# Tuning an antibody against a putative adenylate cyclase

The target is a predicted adenylate cyclase from Methanobacteriales, possibly a single domain of the protein. Its site combines a highly charged loop with a helical surface and neighbouring residues. The binder is an antibody Fv, with a heavy chain (HC) and a light chain (LC).

Target: MIEVEVKAKISSGDEVSERIISLGGRHVSDEEQTDIYFNAPHRDFAETDEALRIRKTGERTFITYKGPKIDDRSKTRKELEVEVADAETAAGILESLGFRRVRDVLKERRTYSLEDFTISIDTVRGLGTYLEIERDLPDGSDYGDALSEIFELYRKLGVSEGFERKSYLELLEAEAE

Starting antibody: VH: EVQLVESGGGLVQPGGSLRLSCAASGFTLNNAGIHWVRQAPGKGLEWVGLIIPLNGYIIYDPKFQDRATISADNSKNTAYLQMNSLRAEDTAVYYCARNTKKGPDYWGQGTLVTVSS VL: DIQMTQSPSSLSASVGDRVTITCRASRDIYEYLNWYQQKPGKAPKVLIYYADDLYEGVPSRFSGSGSGTDYTLTISSLQPEDFATYYCLQGLSDARTFGQGTKVEIK

The predicted pose of the binder on its target:
């Protein structure tokens, strides 16, 4: 499966939510996510385009490593994820190994499904509201066609600008400067 | 320092085969990938294909699909282009370029392949 | 298969001139477009990614713009070292496609 996704900054999550529903979309879930990002003692993840985080979402906790993006369409990267029982203990293990906590990303995520699309409206502390639309495709499908379909859905939702390629972590780090 | 060195060019007869190497240094091939691009004398750039070894992603321009094979050997940090059934129009300088999230950025100096009787 | 058409095929200009080169895609490519410079006998060098983002170390006289199917590379004040052929590259589809090139000659 090929995953295709596009993010855009929007002014009103409630207006977009109403349009999603009017197009036949269905609400799936609401979650609060706390992402605790770490940097390594032996290399700088901002320079290497890597990420290590502990994510709390609902009652579940995950450790995720993301390697550098290696496709100009930002869809290929090494990704390792495992669920853990306790976020504080996981953070303590990483800190004992010399990893340092660098920033938290806090967001509220409202998720909808519409046809083969997954649509997320994120309210991100310190950044504002963002819309993410993603779709999984069968292997061998052309990424460009899928991407065109996502942009057409953005148009139907009334979003024609604000497209963003940076992660929330990158955006927060840029503002701190 | 990122460097890419193509090798394996030279004179080949029509109907023959070529196997080009792209030796990479200054980065880990498995964590990036390699574009192959060629340029016939006096002509523009022509994209041949891409390999991203981490996930086994290999894509070819359809015009080469039936006679080109791109591969990589991570232990040697080297990518390869094999082409069969060569024709005079395959005469070109063949470049490799490092793949990044922003597309091909650093290029080798190229290796000339001449297909002639 | 996405076709990329550059214009003009060649141009001549004087040092200090503003130069514009255009690239048209056969379909919307959503700003997945790079610009490359190739000097005679040399390998290409990347100038711009994502239509308008300058690669590190590229002089600020180079800029890119465009959306949809139409994209432009601009050199605000042409320098002698800018004598080269310029190529666009679309990165939307799995098979990437170069434009045919625009040769810039300095009078």
């Amino acid at each position: 499966m090929i995953e295709v996704e596009v993010k855009a900054k929007i002014s009103s999550g409630d207006e977009v939510s109403e349009r999603i529903i009017s197009l036949g979309g269905r609400h799936v879930s609401d979650e609060e996510q706390t992402d605790i990002y770490f940097n390594a003692p032996h290399r700088d993840f901002a320079e290497t385009d890597e990420a290590l985080r502990i994510r709390k979402t609902g009652e579940r906790t995950f450790i995720t490593y993301k390697g550098p993006k290696i496709d100009d369409r930002s869809k290929t990267r090494k990704e390792l994820e495992v669920e853990v029982a306790d976020a504080e203990t996981a953070a303590g293990i990483l800190e004992s190994l010399g990893f340092r906590r660098v920033r938290d990303v806090l967001k509220e995520r409202r998720t909808y499904s519409l046809e083969d699309f997954t649509i997320s409206i994120d309210t991100v502390r310190g950044l504002g509201t963002y819309l993410e639309i993603e779709r999984d495709l069968p292997d061998g499908s052309d990424y460009g066609d899928a991407l065109s379909e996502i942009f057409e859905l953005y148009r139907k939702l009334g979003v024609s600008e604000g497209f963003e390629r940076k992660s929330y972590l990158e955006l927060l780090e840029a503002e701190a400067e | 320092e990122v460097q890419l060195v193509e090798s394996g060019g030279g004179l080949v007869q029509p109907g023959g085969s070529l196997r080009l190497s792209c030796a990479a240094s200054g980065f880990t091939l498995n964590n990036a990938g390699i574009h192959w691009v060629r340029q016939a004398p006096g002509k523009g750039l022509e994209w041949v294909g891409l390999i991203i070894p981490l996930n086994g992603y290999i894509i070819y321009d359809p015009k080469f699909q039936d006679r080109a094979t791109i591969s990589a050997d991570n232990s040697k940090n080297t990518a390869y282009l094999q082409m069969n059934s060569l024709r005079a129009e395959d005469t070109a300088v063949y470049y490799c370029a490092r793949n990044t999230k922003k597309g091909p950025d650093y290029w080798g100096q190229g290796t000339l392949v001449t297909v002639s009787s | 298969d996405i076709q990329m058409t550059q214009s003009p095929s060649s141009l001549s200009a004087s040092v200090g001139d503003r130069v514009t080169i255009t690239c048209r895609a056969s379909r919307d490519i959503y700003e997945y477009l790079n610009w490359y410079q190739q000097k005679p006998g040399k390998a290409p060098k990347v100038l711009i990614y994502y239509a308008d983002d300058l690669y590190e170390g590229v002089p600020s006289r180079f800029s890119g713009s465009g959306s949809g199917t139409d994209y432009t590379l601009t050199i605000s004040s042409l320098q002698p070292e800018d004598f080269a052929t310029y190529y666009c590259l679309q990165g939307l589809s799995d098979a990437r496609t170069f434009g045919q090139g625009t040769k810039v000659e300095i009078k």

Numbering runs sequentially along each chain, and residues without an HC or LC label belong to the target. Initially, the HC gripped the loop around Ile70, while the LC reached both Arg73 and the helix bearing Leu147 and Phe151.

All structures and outcomes were inferred from computed models of the interface, not measured. Each candidate was compared with the baseline, the best design up to that point.

## 1. HC Asn31Pro + HC Thr100Ile

This pair was predicted to diminish binding sharply. HC Asn31, in CDR-H1, had only grazed Ile70, while HC Thr100, in CDR-H3, had formed a backbone hydrogen bond with Asp72. The candidate could not be placed reliably. Either substitution might have distorted its loop.

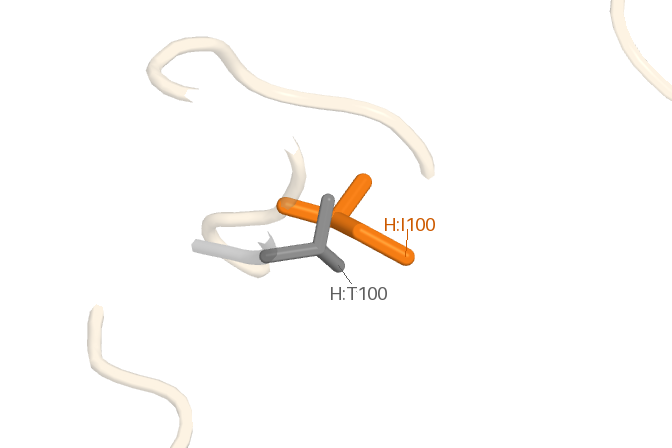
HC Thr100Ile laid onto the earlier pose, with the old side chain gray, the new one orange and no target residues (blue elsewhere) close enough to draw. These views use one predicted model apiece and draw its polar contacts as dashes; the text follows the consensus of the predictions, so the two can differ.

## 2. LC Ser93Arg

Predicted binding fell steeply with LC Ser93Arg. The CDR-L3 serine had sat at the edge of Arg73 and Asp142. No dependable pose emerged, but a long, positive side chain may have crowded and repelled Arg73.

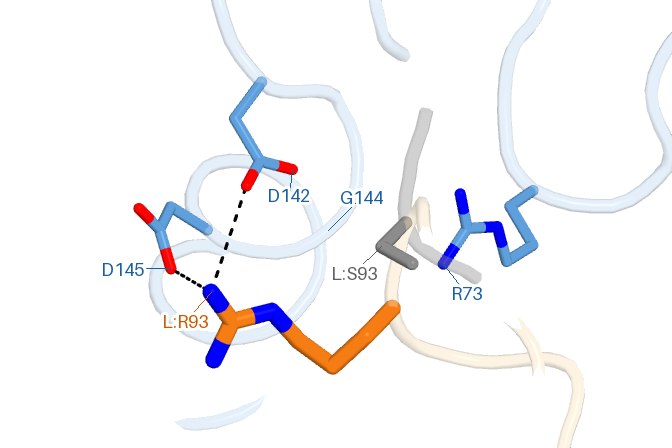
LC Ser93Arg with Arg73, Asp142, Gly144 and Asp145.

## 3. HC Tyr57Val + LC Tyr50Gly

Together, these left predicted binding essentially unchanged, and neither was kept. In CDR-H2, HC position 57 traded a hydrogen bond to Arg73 for packing against Tyr143. In CDR-L2, LC position 50 lost its hydrogen bond to the Asp72 backbone and most of its contact with Arg165. LC Tyr32 picked up packing against Arg165 and Phe151, perhaps compensating.

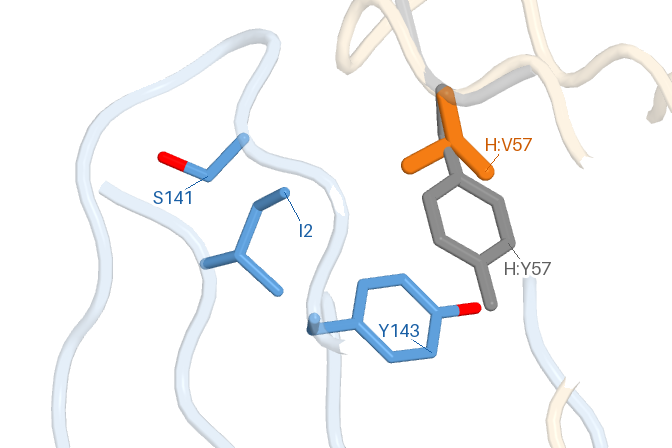
HC Tyr57Val near Ile2, Ser141 and Tyr143, with the old binder laid onto the new pose.

## 4. LC Leu92Trp

LC Leu92Trp was predicted to diminish binding severely. The CDR-L3 leucine had nestled against Gly144 and Leu147, its backbone hydrogen-bonding to Arg73. The tryptophan candidate had no trustworthy pose, suggesting that this spot could not accommodate a bulky ring.

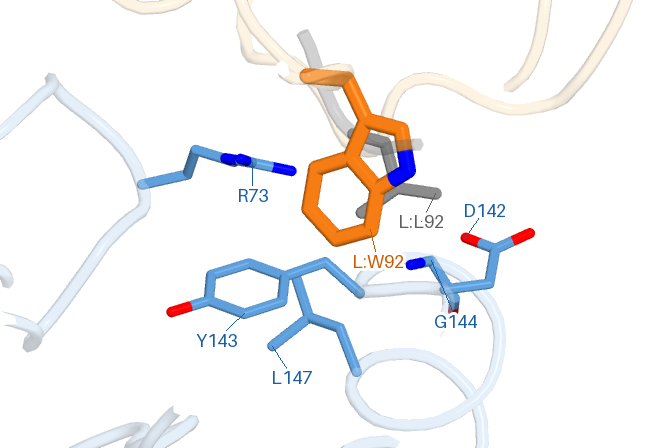
LC Leu92Trp with Arg73, Gly144 and Leu147.

## 5. HC Lys101Asp + LC Tyr30Ile

A large drop in predicted binding followed these substitutions. HC Lys101, in CDR-H3, had packed against Lys69 and formed a salt bridge with Asp49. LC Tyr30, in CDR-L1, had hydrogen-bonded to Ser148 and rested on Phe151. No reliable pose remained. Facing Asp49 with another negative charge was a plausible cause, but so was losing the tyrosine.

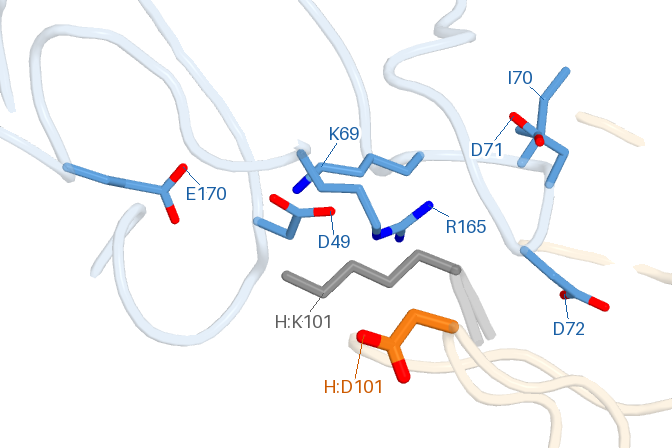
HC Lys101Asp with Asp49, Lys69, Asp72 and Glu170.

## 6. LC Tyr50Ser

Serine here was predicted to diminish binding greatly. It removed the ring that lay against Arg165 and the hydroxyl's long reach toward Asp72, and the pose became uncertain. Yet glycine had been tolerated alongside HC Tyr57Val, so ring loss alone could not explain the result.

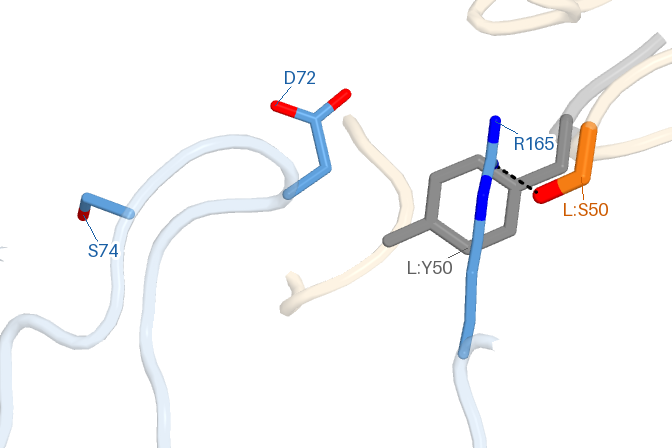
LC Tyr50Ser with Asp72, Ser74 and Arg165.

## 7. HC Asn55Asp

HC Asn55Asp was predicted to boost binding and entered the baseline. The CDR-H2 aspartate kept asparagine's packing and hydrogen bond with Thr76 and added a hydrogen bond to Ser74. Carboxylates accept such bonds well, which may have helped. Elsewhere, LC Tyr32 gained hydrogen bonds to Asp72 and Tyr143, while HC Tyr57 lost its bond to Arg73.

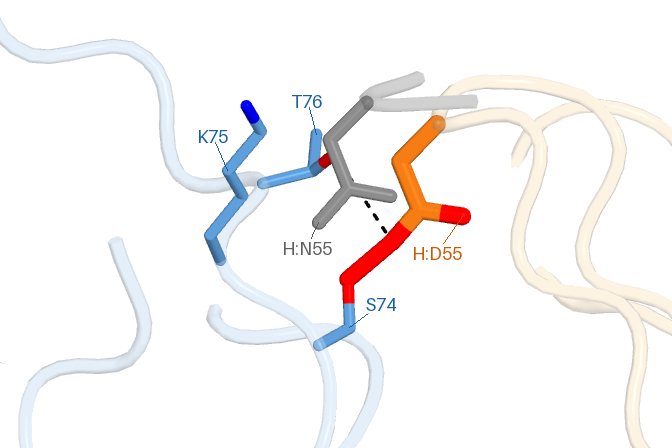
HC Asn55Asp with Ser74, Lys75 and Thr76.

## 8. HC Tyr57Lys

Predicted binding rose with HC Tyr57Lys, which was carried forward. The tyrosine had packed against Arg73, whereas lysine scarcely reached it. HC Leu54 gained packing against Arg77 and Lys78, and HC Asn99 recovered a hydrogen bond to the Ile70 backbone, although HC Asp55 lost its bond to Ser74. The benefit may have been indirect, with a slimmer side chain letting the loops resettle.

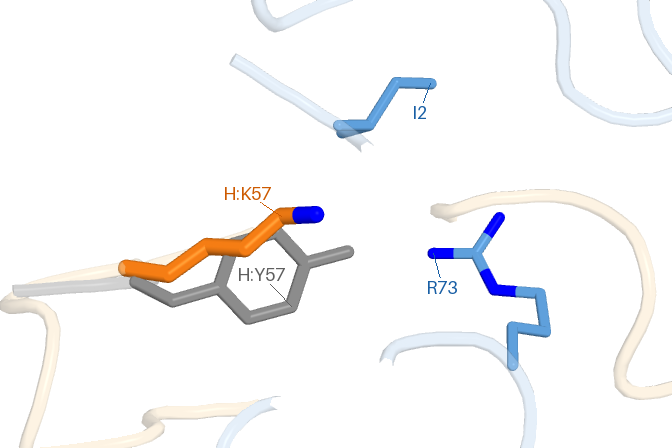
HC Tyr57Lys near Ile2 and Arg73, with the old binder laid onto the new pose.

## 9. LC Gly91Tyr

This substitution was predicted to diminish binding. The CDR-L3 glycine had brushed Asp72 and Arg73, and tyrosine merely brushed Arg73. Meanwhile, HC Ile52 lost its packing against Asp71, and HC Lys101 its packing against Asp49. The added bulk apparently disturbed neighbouring loops without securing a grip of its own.

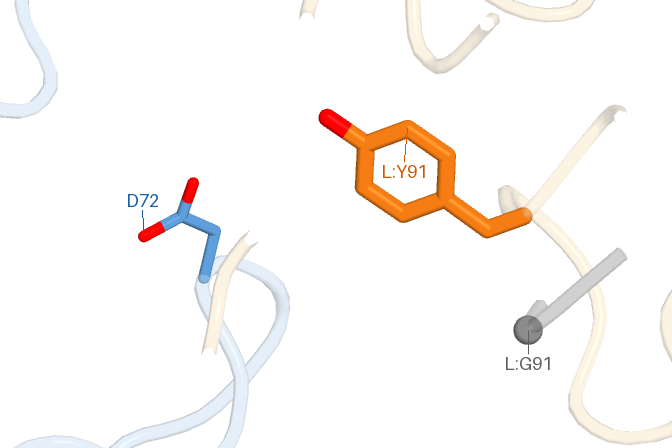
LC Gly91Tyr beside Asp72.

## 10. HC Lys101Arg + LC Tyr30Met

The model predicted that this combination would diminish binding. HC Arg101 preserved lysine's contacts, including the Asp49 salt bridge. LC Met30 packed against Leu147 and Ser148 but gave up tyrosine's contact with Phe151. That lost aromatic pairing was a possible cause, though neither substitution was tested alone.

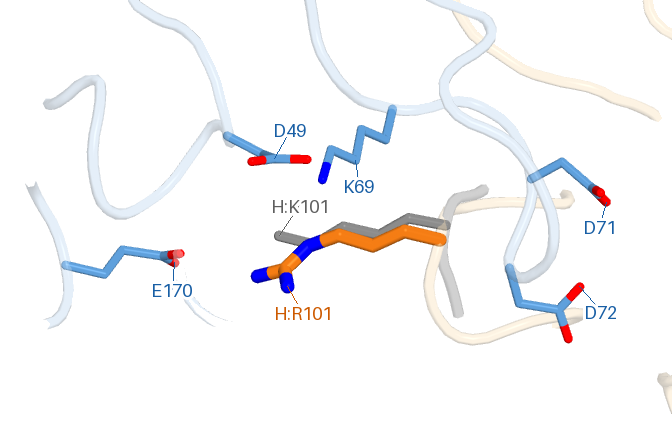
HC Lys101Arg with Asp49, Lys69, Asp72 and Glu170.

## 11. LC Leu92Pro

Proline brought a steep decline in predicted binding. The backbone still hydrogen-bonded to Arg73, but leucine's packing against Gly144 and Leu147 disappeared, and a new backbone bond with Gly144 did not make up for it. Together with the tryptophan result, this suggested a need for a leucine-sized hydrophobic group.

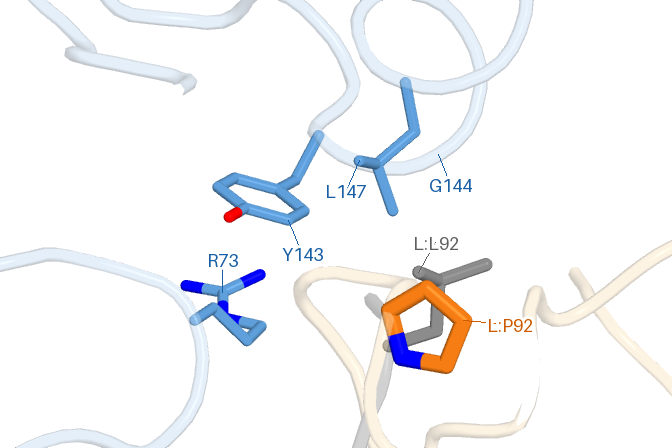
LC Leu92Pro with Arg73, Tyr143, Gly144 and Leu147.

## 12. HC Asn30Asp

HC Asn30Asp was predicted to boost binding and joined the baseline. The CDR-H1 asparagine had made only glancing contact with Ile70. Aspartate packed against Lys78 and formed a salt bridge with it, probably gaining from an opposite charge at little cost in shape.

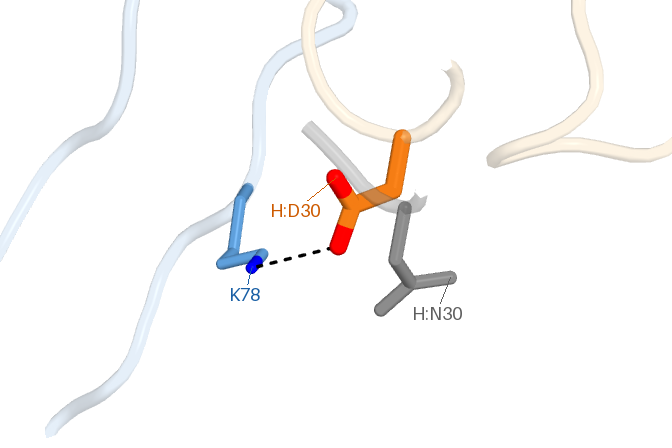
HC Asn30Asp beside Lys78.

## 13. LC Arg96Asn

Predicted binding diminished with LC Arg96Asn. The CDR-L3 arginine had formed salt bridges with Asp71 and Asp72, despite lying near the positive Arg73. The shorter, neutral asparagine made no lasting contact. HC Lys57 paired with Asp71 instead but lost its contacts with Ser141 and Tyr143, apparently an inadequate exchange.

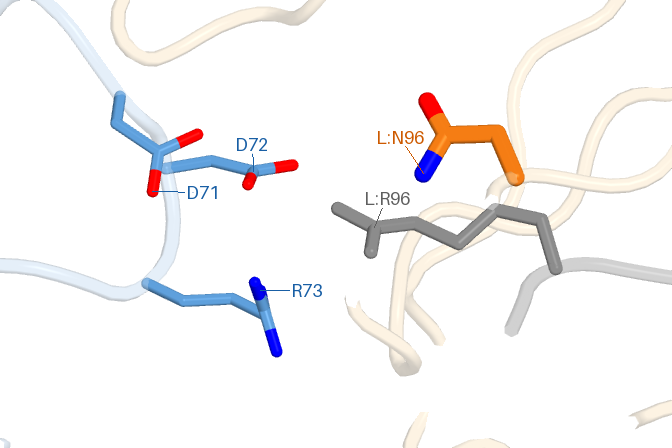
LC Arg96Asn with Asp71, Asp72 and Arg73.

## 14. LC Asp94Phe

This candidate was predicted to diminish binding substantially. The CDR-L3 aspartate had formed a salt bridge with Arg73 and hydrogen bonds with Asp142 and the Tyr143 backbone. Phenylalanine offered only packing, against Ser141, Asp142 and Tyr143. The polar network evidently outweighed any repulsion between LC Asp94 and Asp142.

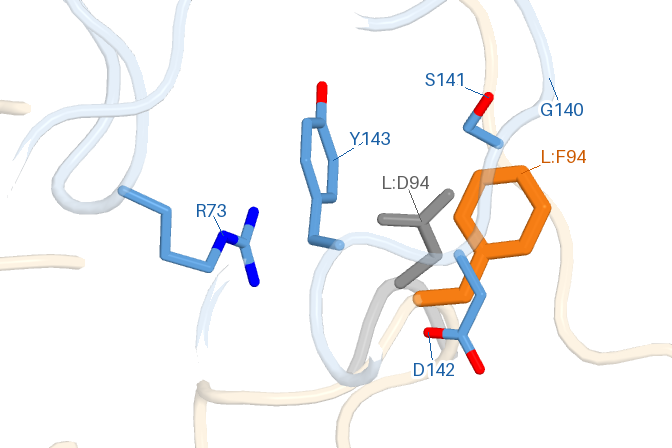
LC Asp94Phe with Arg73, Ser141, Asp142 and Tyr143.

## 15. HC Asn31Ile + HC Asn99Gln

These substitutions were predicted to boost binding, and both were kept. HC Ile31 packed against Pro68, as asparagine had, and HC Gln99, in CDR-H3, retained the hydrogen bond to the Ile70 backbone. LC Tyr32 gained packing against Asp72, while HC Asp55 lost its hold on Thr76. Isoleucine may better suit proline's nonpolar ring, but the contacts did not clearly explain the gain, and neither substitution could be credited alone.

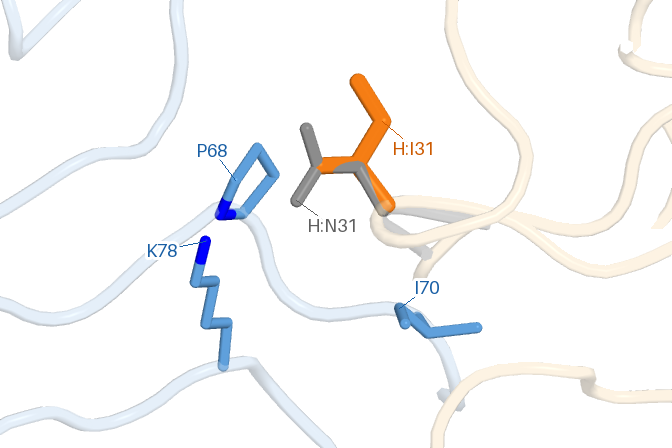
HC Asn31Ile with Pro68, Ile70 and Lys78.

## The resulting design

The best design carried HC Asn30Asp + HC Asn31Ile + HC Asn55Asp + HC Tyr57Lys + HC Asn99Gln, with the LC unchanged. Its interface was confidently modelled, and it was predicted to bind far better than the starting antibody.

Final antibody: VH: EVQLVESGGGLVQPGGSLRLSCAASGFTLDIAGIHWVRQAPGKGLEWVGLIIPLDGKIIYDPKFQDRATISADNSKNTAYLQMNSLRAEDTAVYYCARQTKKGPDYWGQGTLVTVSS VL: DIQMTQSPSSLSASVGDRVTITCRASRDIYEYLNWYQQKPGKAPKVLIYYADDLYEGVPSRFSGSGSGTDYTLTISSLQPEDFATYYCLQGLSDARTFGQGTKVEIK

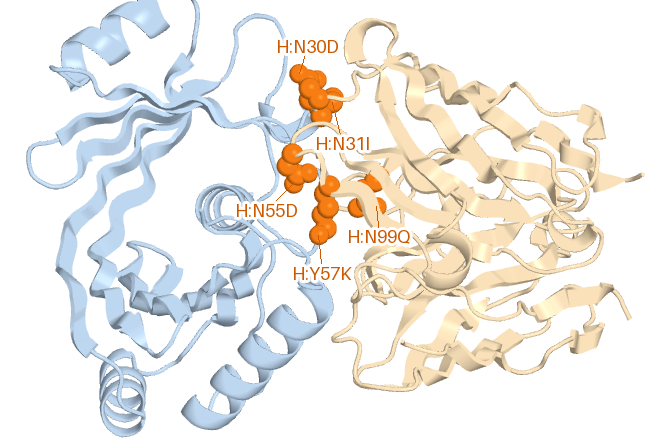
The final complex, with the target pale blue, the antibody pale orange and the substituted side chains as orange spheres.

## What this target wants

The predictions favored matched charges: HC Asp30 for Lys78, LC Asp94 for Arg73, and LC Arg96 near Asp71 and Asp72, although that arginine's salt bridges were absent from the final model. HC Lys101 paired with Asp49 and Glu170, but was never varied alone.

Nonpolar contacts complemented these: HC Ile31 on Pro68, HC Ile52 and HC Leu54 on Ile70, LC Tyr30 on Phe151, and especially LC Leu92 on Gly144 and Leu147. HC Gln99 supplied an amide for the Ile70 backbone. The predictions also preferred aspartate at HC 55 and lysine at HC 57, for less certain reasons.

They disfavored remodelling CDR-L3, whether by enlarging LC Gly91 or LC Ser93, replacing LC Leu92 with tryptophan or proline, or removing the charges at LC 94 and LC 96. Tyrosine remained the safer choice at LC 50, against Arg165.